Substitutions in a minibinder against a plant ADP-ribosyl cyclase/cyclic ADP-ribose hydrolase

A tyrosine near the C terminus of the target, lodged between a strand and a helix of the binder, is the landmark of this site. The target is an ADP-ribosyl cyclase/cyclic ADP-ribose hydrolase from Pentapetalae, possibly a single domain of it, and the binder has 71 residues. All structures and binding outcomes described here are predicted by computation rather than measured.

Target: MASSSSSFPSSSISSTSKWTYDVFLSFSGEDTRNTATDFIYYALVEKGINTFKDDQKLEKGKTIKPELLRAIKESKFAIVILSENYAFSTWCLDELVEIIDCETKKEITVFPIFYNVDPSDVRKQIGTFSLVKHEKHFKEKVETWKAALSHVADLAGYHVKNR

Starting binder: MSVKERLKEFEKKRNPEKKKEILKKAERYLEKVEKRRNGEDDEDDPKYEEVDFEELVFTTVAIAKILKKRQ

This is the structural model for those sequences.
């Protein structure tokens, strides 16, 4: 007993629960500073909803960390905030591929929020969701990213025009 | 003004009828998810709803609370 567990968060963990997190947030750090992501995160946490928010958006060229992949797989609900600069981030695009893989396996419910972006631009990969900018250095991933964007734009969600 | 202070202002504006509307939106969303998974999509039903930001926040919380209880 004396050498056992480190301190735990206040939430309890059930042996019958598969999910460590209630919610996984996918978002562009560039777009969402003190904005939609912060509001949604705070509102969820205030209601006791265990929410994963990944803050490691700045490490270019790196493979998604195992703890990120685990967090996605251990989340009941993924909120994907599709904003103006979301597709500029290869990290966001890699996250989306993993989220959509879980969605197709019915392992997670995915809620897209089209935040000041047209859902058709996401579905068609045009405008700010064009992936032409990634073709030189990420040629092998572009078709996978396009498929994920088309898939998420086909899911039920909300379109927000915030003025 | 901080995010916390703005959320408190949103909560002060809520009344029982607005809370019912938000719950209905959350239930409608989850019904669409279930229909899609069962291959029962209705092409006439729009996939997206346009909402203001306050509605988005509260509807998102309502959806998450429902999903948290399902297990």

In the starting model, binder helix 1 lies across target F39 and Y42, and helix 2 reaches target T109, F111 and D154. A short binder strand pairs with target G157 to H159, which includes the tyrosine, Y158. Helix 3 covers a hydrophobic surface containing target F77, I79 and F111. Each variant adds substitutions to the reference, the best design so far, and is compared with it.

1. When L7I is modeled, the stability of the complex is essentially unaffected. In helix 1, leucine touches target F39, Y42 and A43, whereas isoleucine reaches only the two aromatic residues. The contact with A43 appears dispensable. The starting design remains the reference.

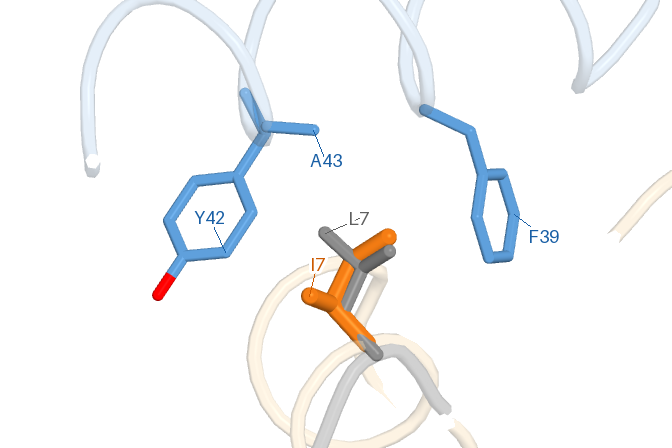
L7I beside target F39, Y42 and A43, with the old side chain in gray, the new one in orange and target residues in blue. The close-ups each come from a single predicted structure, whose polar contacts are dashed; the description keeps to bonds found in a majority of the models.

2. For L56A, predicted binding is stronger than that of the reference. The helix 3 leucine contacts target F111, I113, Y158 and V160, and alanine keeps only Y158. Elsewhere, binder T59 gains a hydrogen bond to target Y158, F53 reaches target I40, and Y29 reaches target T109, although binder R37 and Y48 each lose a hydrogen bond. The smaller side chain may let its neighbors settle more closely against the target. L56A is carried forward in the new reference.

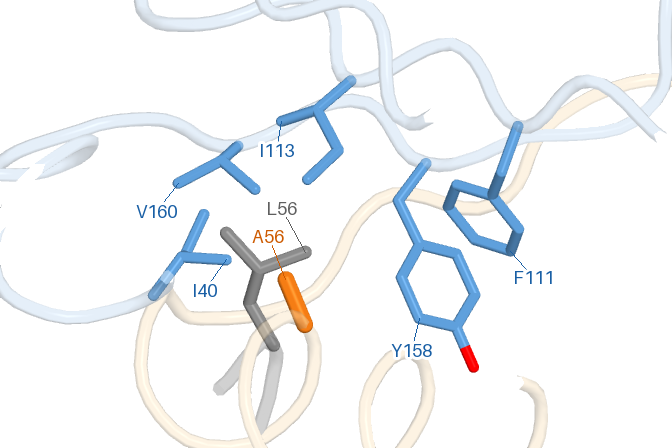
L56A with target I40, F111, I113, Y158 and V160.

3. For the E11L+K47I variant, the predicted strength of binding declines. E11, in helix 1, only grazes target K47, and leucine there makes no lasting contact. Binder K47, in the loop before the strand, rests against target D154. Isoleucine keeps that contact and the backbone hydrogen bond to target G157, and also reaches target L155. Removing a positive charge beside an aspartate may be costly, but the two substitutions are not separated. Neither is kept.

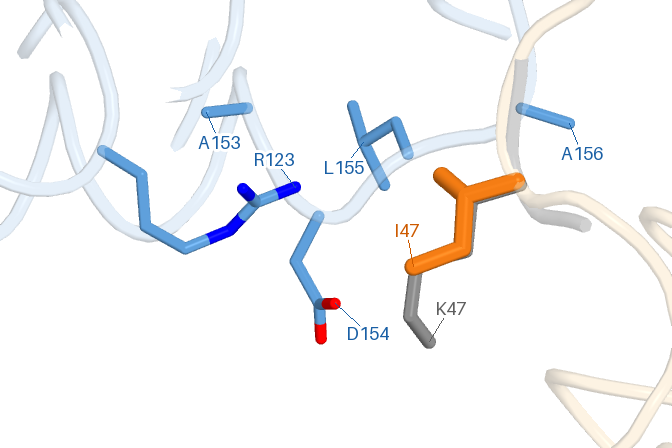
K47I with target A153, D154, L155 and A156.

4. The computed outcome of R6M for engagement of the target is no appreciable change. The helix 1 arginine only brushes target F39, while methionine lies against the ring. A nonpolar side chain suits an aromatic neighbor, yet the closer contact brings no clear benefit, and R6 stays.

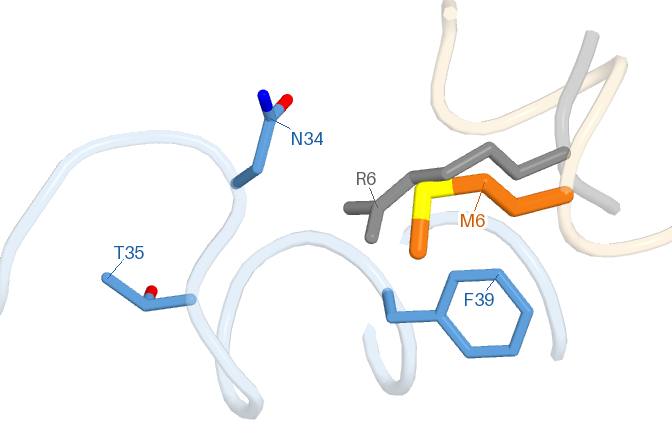
R6M with target N34, T35 and F39.

5. Computed binding for K32Y+Y48L is largely unaltered. In helix 2, tyrosine rests on target A156, which the lysine scarcely reaches. On the strand, leucine preserves the contacts of Y48 with target F114 and P119 but loses G157. An aromatic ring seems unnecessary at position 48, although the substitutions could offset each other. The reference is unchanged.

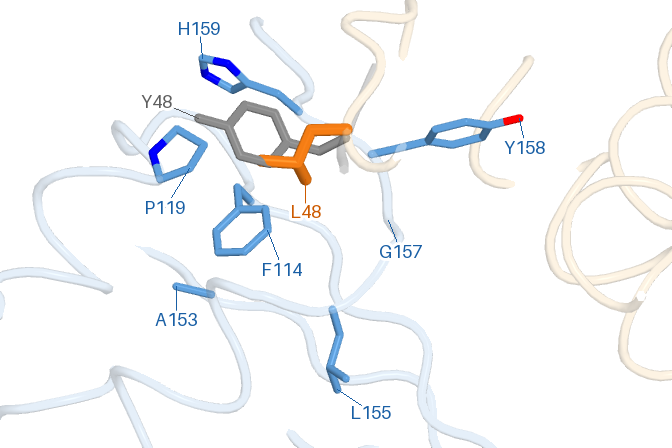
Y48L with target F114, P119, G157 and Y158.

6. When K65N is modeled, the complex is about as stable as before. The long helix 3 lysine lies against target I49, which the shorter asparagine hardly reaches, and binder L7 loses contact with target Y42. These contacts seem to contribute little. K65N is not adopted.

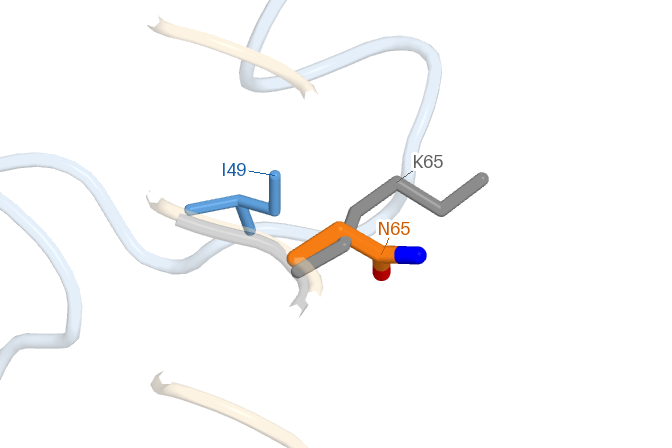
K65N beside target I49.

7. For A64V, predicted binding is far weaker than that of the reference. The helix 3 alanine sits against target I49 and F77, and valine additionally meets target V23 and L44. In helix 2, binder Y29 and V33 both lose target T109. The added contacts probably reflect crowding, with a larger side chain in a snug space shifting the binder as a whole. A64 is retained.

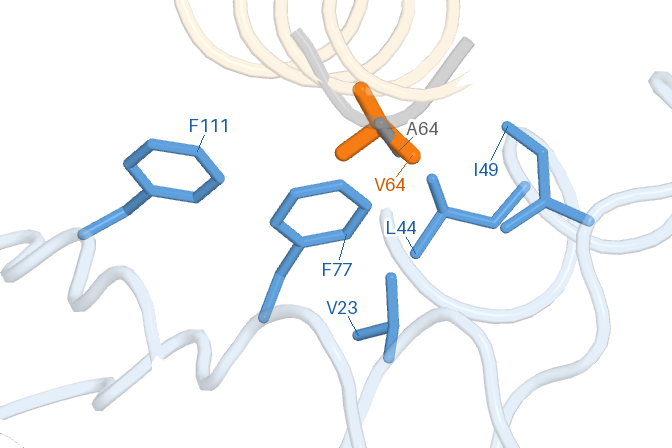
A64V with target V23, L44, I49 and F77.

8. For the K25G+L30D variant, the predicted strength of binding falls. Both positions are in helix 2 and have little direct contact: residue 25 grazes target Y158 before and after, and aspartate loses the faint contact of L30 with target T109. The hydrogen bonds from binder T59 to target Y158 and from binder R37 to the target I108 backbone disappear. Glycine and aspartate both favor helices poorly, so the cost may arise in the binder's own fold. The pair is discarded.

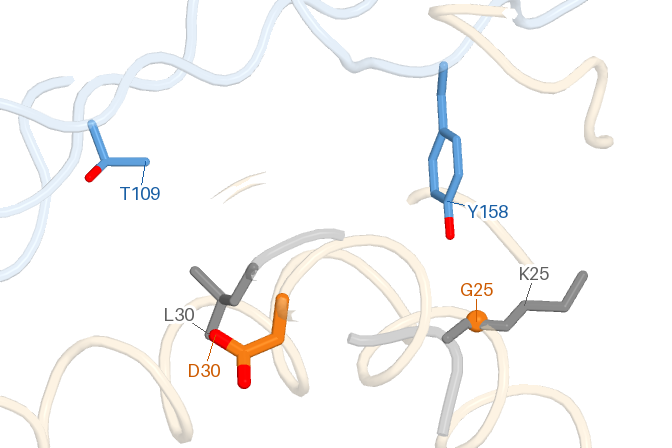
K25G+L30D with target T109 and Y158.

9. The computed outcome of R6Q+R37F is no real change in engagement. Glutamine in helix 1 lies more fully against target F39 than R6 does. In helix 2, phenylalanine keeps the packing and backbone hydrogen bond of R37 with target K106, but loses the bond to the target I108 backbone. A new hydrogen bond from binder R36 to target H151 may compensate. The reference stands.

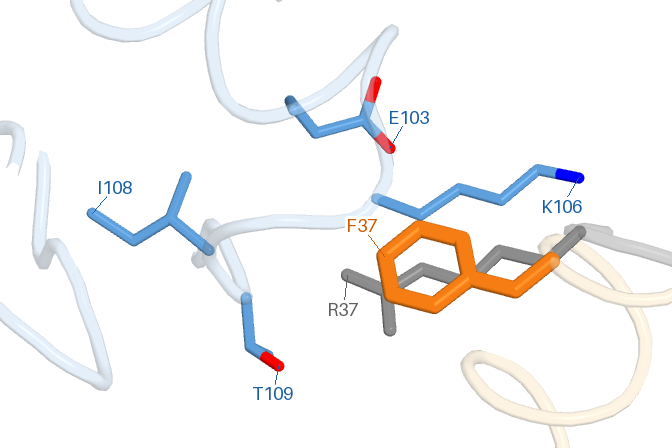
R37F with target E103, K106, I108 and T109.

10. Computed binding for L30V+K47H is weaker. Valine in helix 2 no longer brushes target T109. Histidine in the binder loop keeps the backbone bond to target G157 but loses the lysine's contact with target D154. As in variant 3, the result fits a preference for a positive charge here. However, L30 is also replaced in variant 8, and either position could be responsible. Neither substitution is kept.

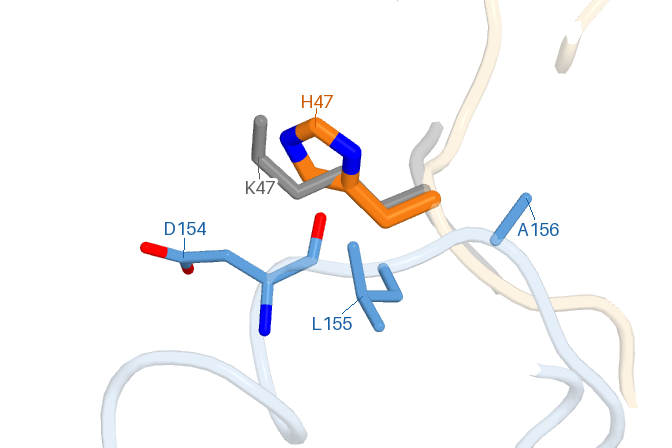
K47H with target D154, L155 and A156.

11. When E49Y is modeled, the complex is destabilized. Both side chains at this strand position lie on target Y158, and the backbone hydrogen bonds to target G157 and H159 persist, so local contacts do not explain the loss. Farther away, binder Y29 leaves target T109 and binder R36 leaves target L155. E49 is retained.

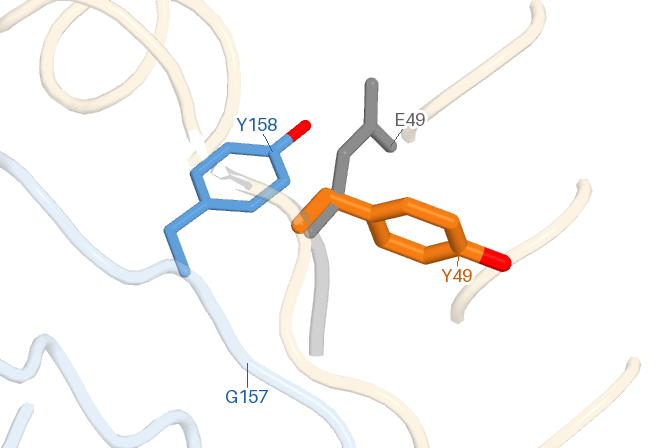
E49Y with target G157 and Y158.

12. For T60K, predicted binding is much weaker than that of the reference. The helix 3 threonine sits on target I79 and F111, and lysine extends farther, to target I113. This places a long, charged side chain among hydrophobic residues with no evident acidic partner, a likely source of the penalty. Binder Y29 also loses its hydrogen bond to the target V110 backbone, and both it and V33 leave target T109. T60 stays.

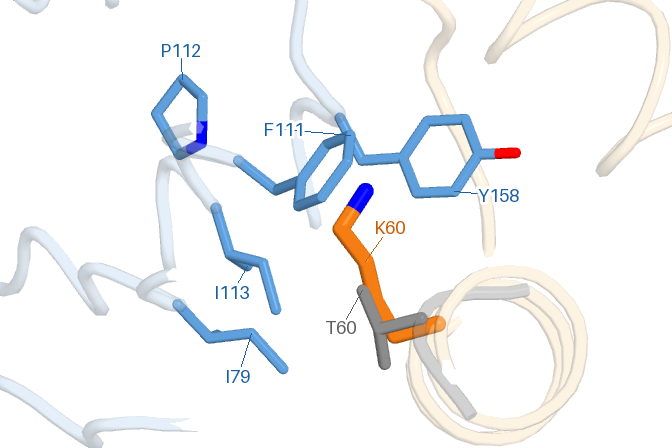
T60K with target I79, F111, I113 and Y158.

13. For the F10W+Y48I variant, the predicted strength of binding grows. Tryptophan in helix 1 contacts target F39, as phenylalanine does. On the strand, isoleucine keeps target F114 and P119 and exchanges G157 for Y158 and H159, while binder K47 trades packing on target D154 for a hydrogen bond to its backbone. Isoleucine favors strands and may fit better than tyrosine or the leucine of variant 5, but the larger ring at position 10 could equally contribute. Both substitutions join L56A in the new reference.

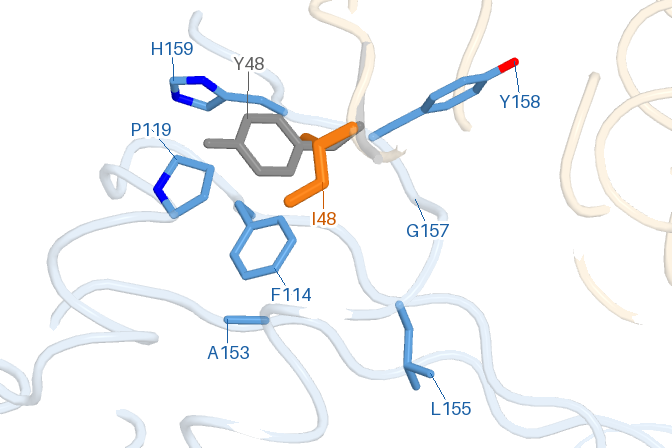
Y48I with target F114, P119, G157, Y158 and H159.

14. The computed outcome of T59D+A64L, both in helix 3, is a large loss of engagement. Aspartate still touches target Y158 but lacks the threonine's hydrogen bond to it. Leucine reaches beyond target I49 and F77 to V23 and L44, as valine does in variant 7, and binder Y29 and V33 again leave target T109. Crowding and an unpaired charge may both contribute. The pair is not carried forward.

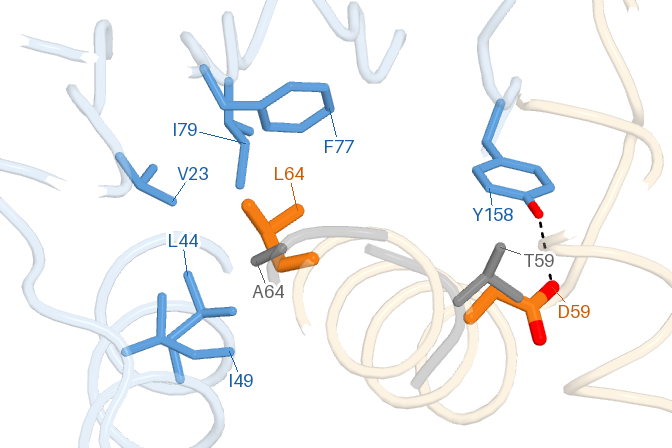
T59D+A64L with target V23, L44, I49, F77 and Y158.

15. Computed binding for A64L alone is weaker. Leucine again adds target V23 and L44 to the contacts of alanine, while binder A56 loses target Y158 and binder Y29 loses target T109. Both larger residues tried at position 64 thus fare worse than alanine, consistent with limited room. The loss is smaller than in variant 14, suggesting that T59D carries its own cost there. A64 is retained.

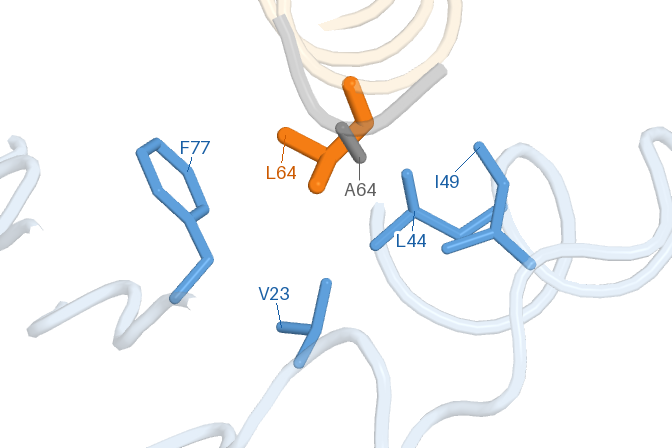
A64L with target V23, L44, I49 and F77.

16. When Y29L+T59F is modeled, the complex is less stable. In helix 2, leucine keeps target F111 and A156 and gains G157 and Y158, but loses T109 and the hydrogen bond to the V110 backbone. In helix 3, phenylalanine lies on target Y158 without the threonine's hydrogen bond. Either substitution could account for the result, and neither is adopted.

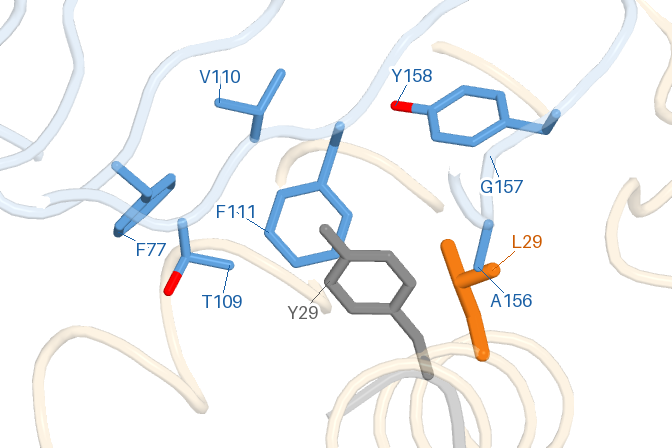
Y29L with target T109, V110, F111, A156, G157 and Y158.

17. For Y29F, predicted binding is on par with that of the reference. Removing the hydroxyl eliminates the hydrogen bond to the target V110 backbone, while the ring stays on target T109, F111 and A156. That bond therefore appears dispensable, and the loss in variant 16 more likely involves the missing ring, T59F or both. The reference keeps Y29.

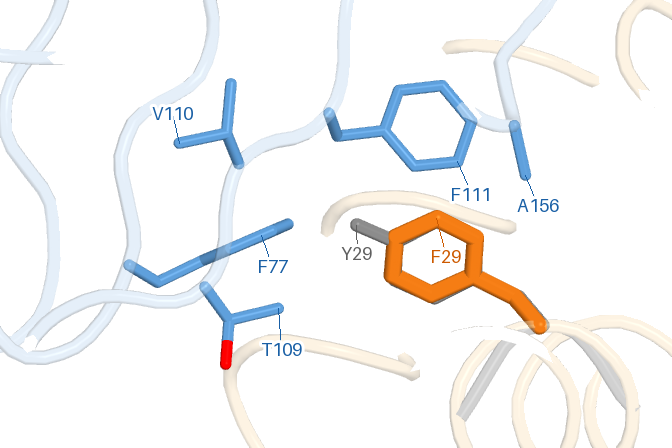
Y29F with target T109, V110, F111 and A156.

The best design overall is variant 13, which differs from the start by F10W+Y48I+L56A. It is predicted to bind more strongly than the starting binder, and its interface is modeled with confidence.

Final binder: MSVKERLKEWEKKRNPEKKKEILKKAERYLEKVEKRRNGEDDEDDPKIEEVDFEEAVFTTVAIAKILKKRQ

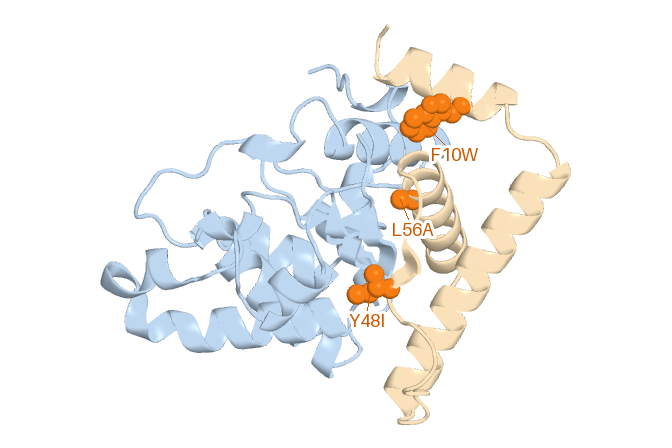
The final complex, with the target in pale blue, the binder in pale orange and the side chains that differ from the start as orange spheres.

Against this target, the predictions favor a closely seated helix 3 with compact side chains: alanine at binder position 56 beside target Y158, threonine at 60 over target I79 and F111, and alanine at 64 against target I49 and F77. Threonine at 59, which hydrogen-bonds to target Y158, also appears preferred. Binder F53, V61, I63 and L67 supply the surrounding hydrophobic contacts, although they are not varied here.

On the binder strand, the models favor backbone pairing with target G157 and H159, a hydrophobic residue at 48 facing target F114 and P119, and glutamate over tyrosine at 49. Isoleucine at 48 is supported only together with tryptophan at 10, on target F39. Lysine at binder position 47 forms a salt bridge with target D154 in the final model and seems worth keeping, though it is never replaced alone. Position 29 accepts either tyrosine or phenylalanine against target T109, F111 and A156, and positions 6, 7 and 65 tolerate the alternatives tried.

The predictions disfavor added bulk at 64 and lysine at 60 most clearly and, less certainly, aspartate at 59 and helix-weakening residues in helix 2. On this tightly fitted surface, a side chain that touches more of the target can still lower predicted affinity.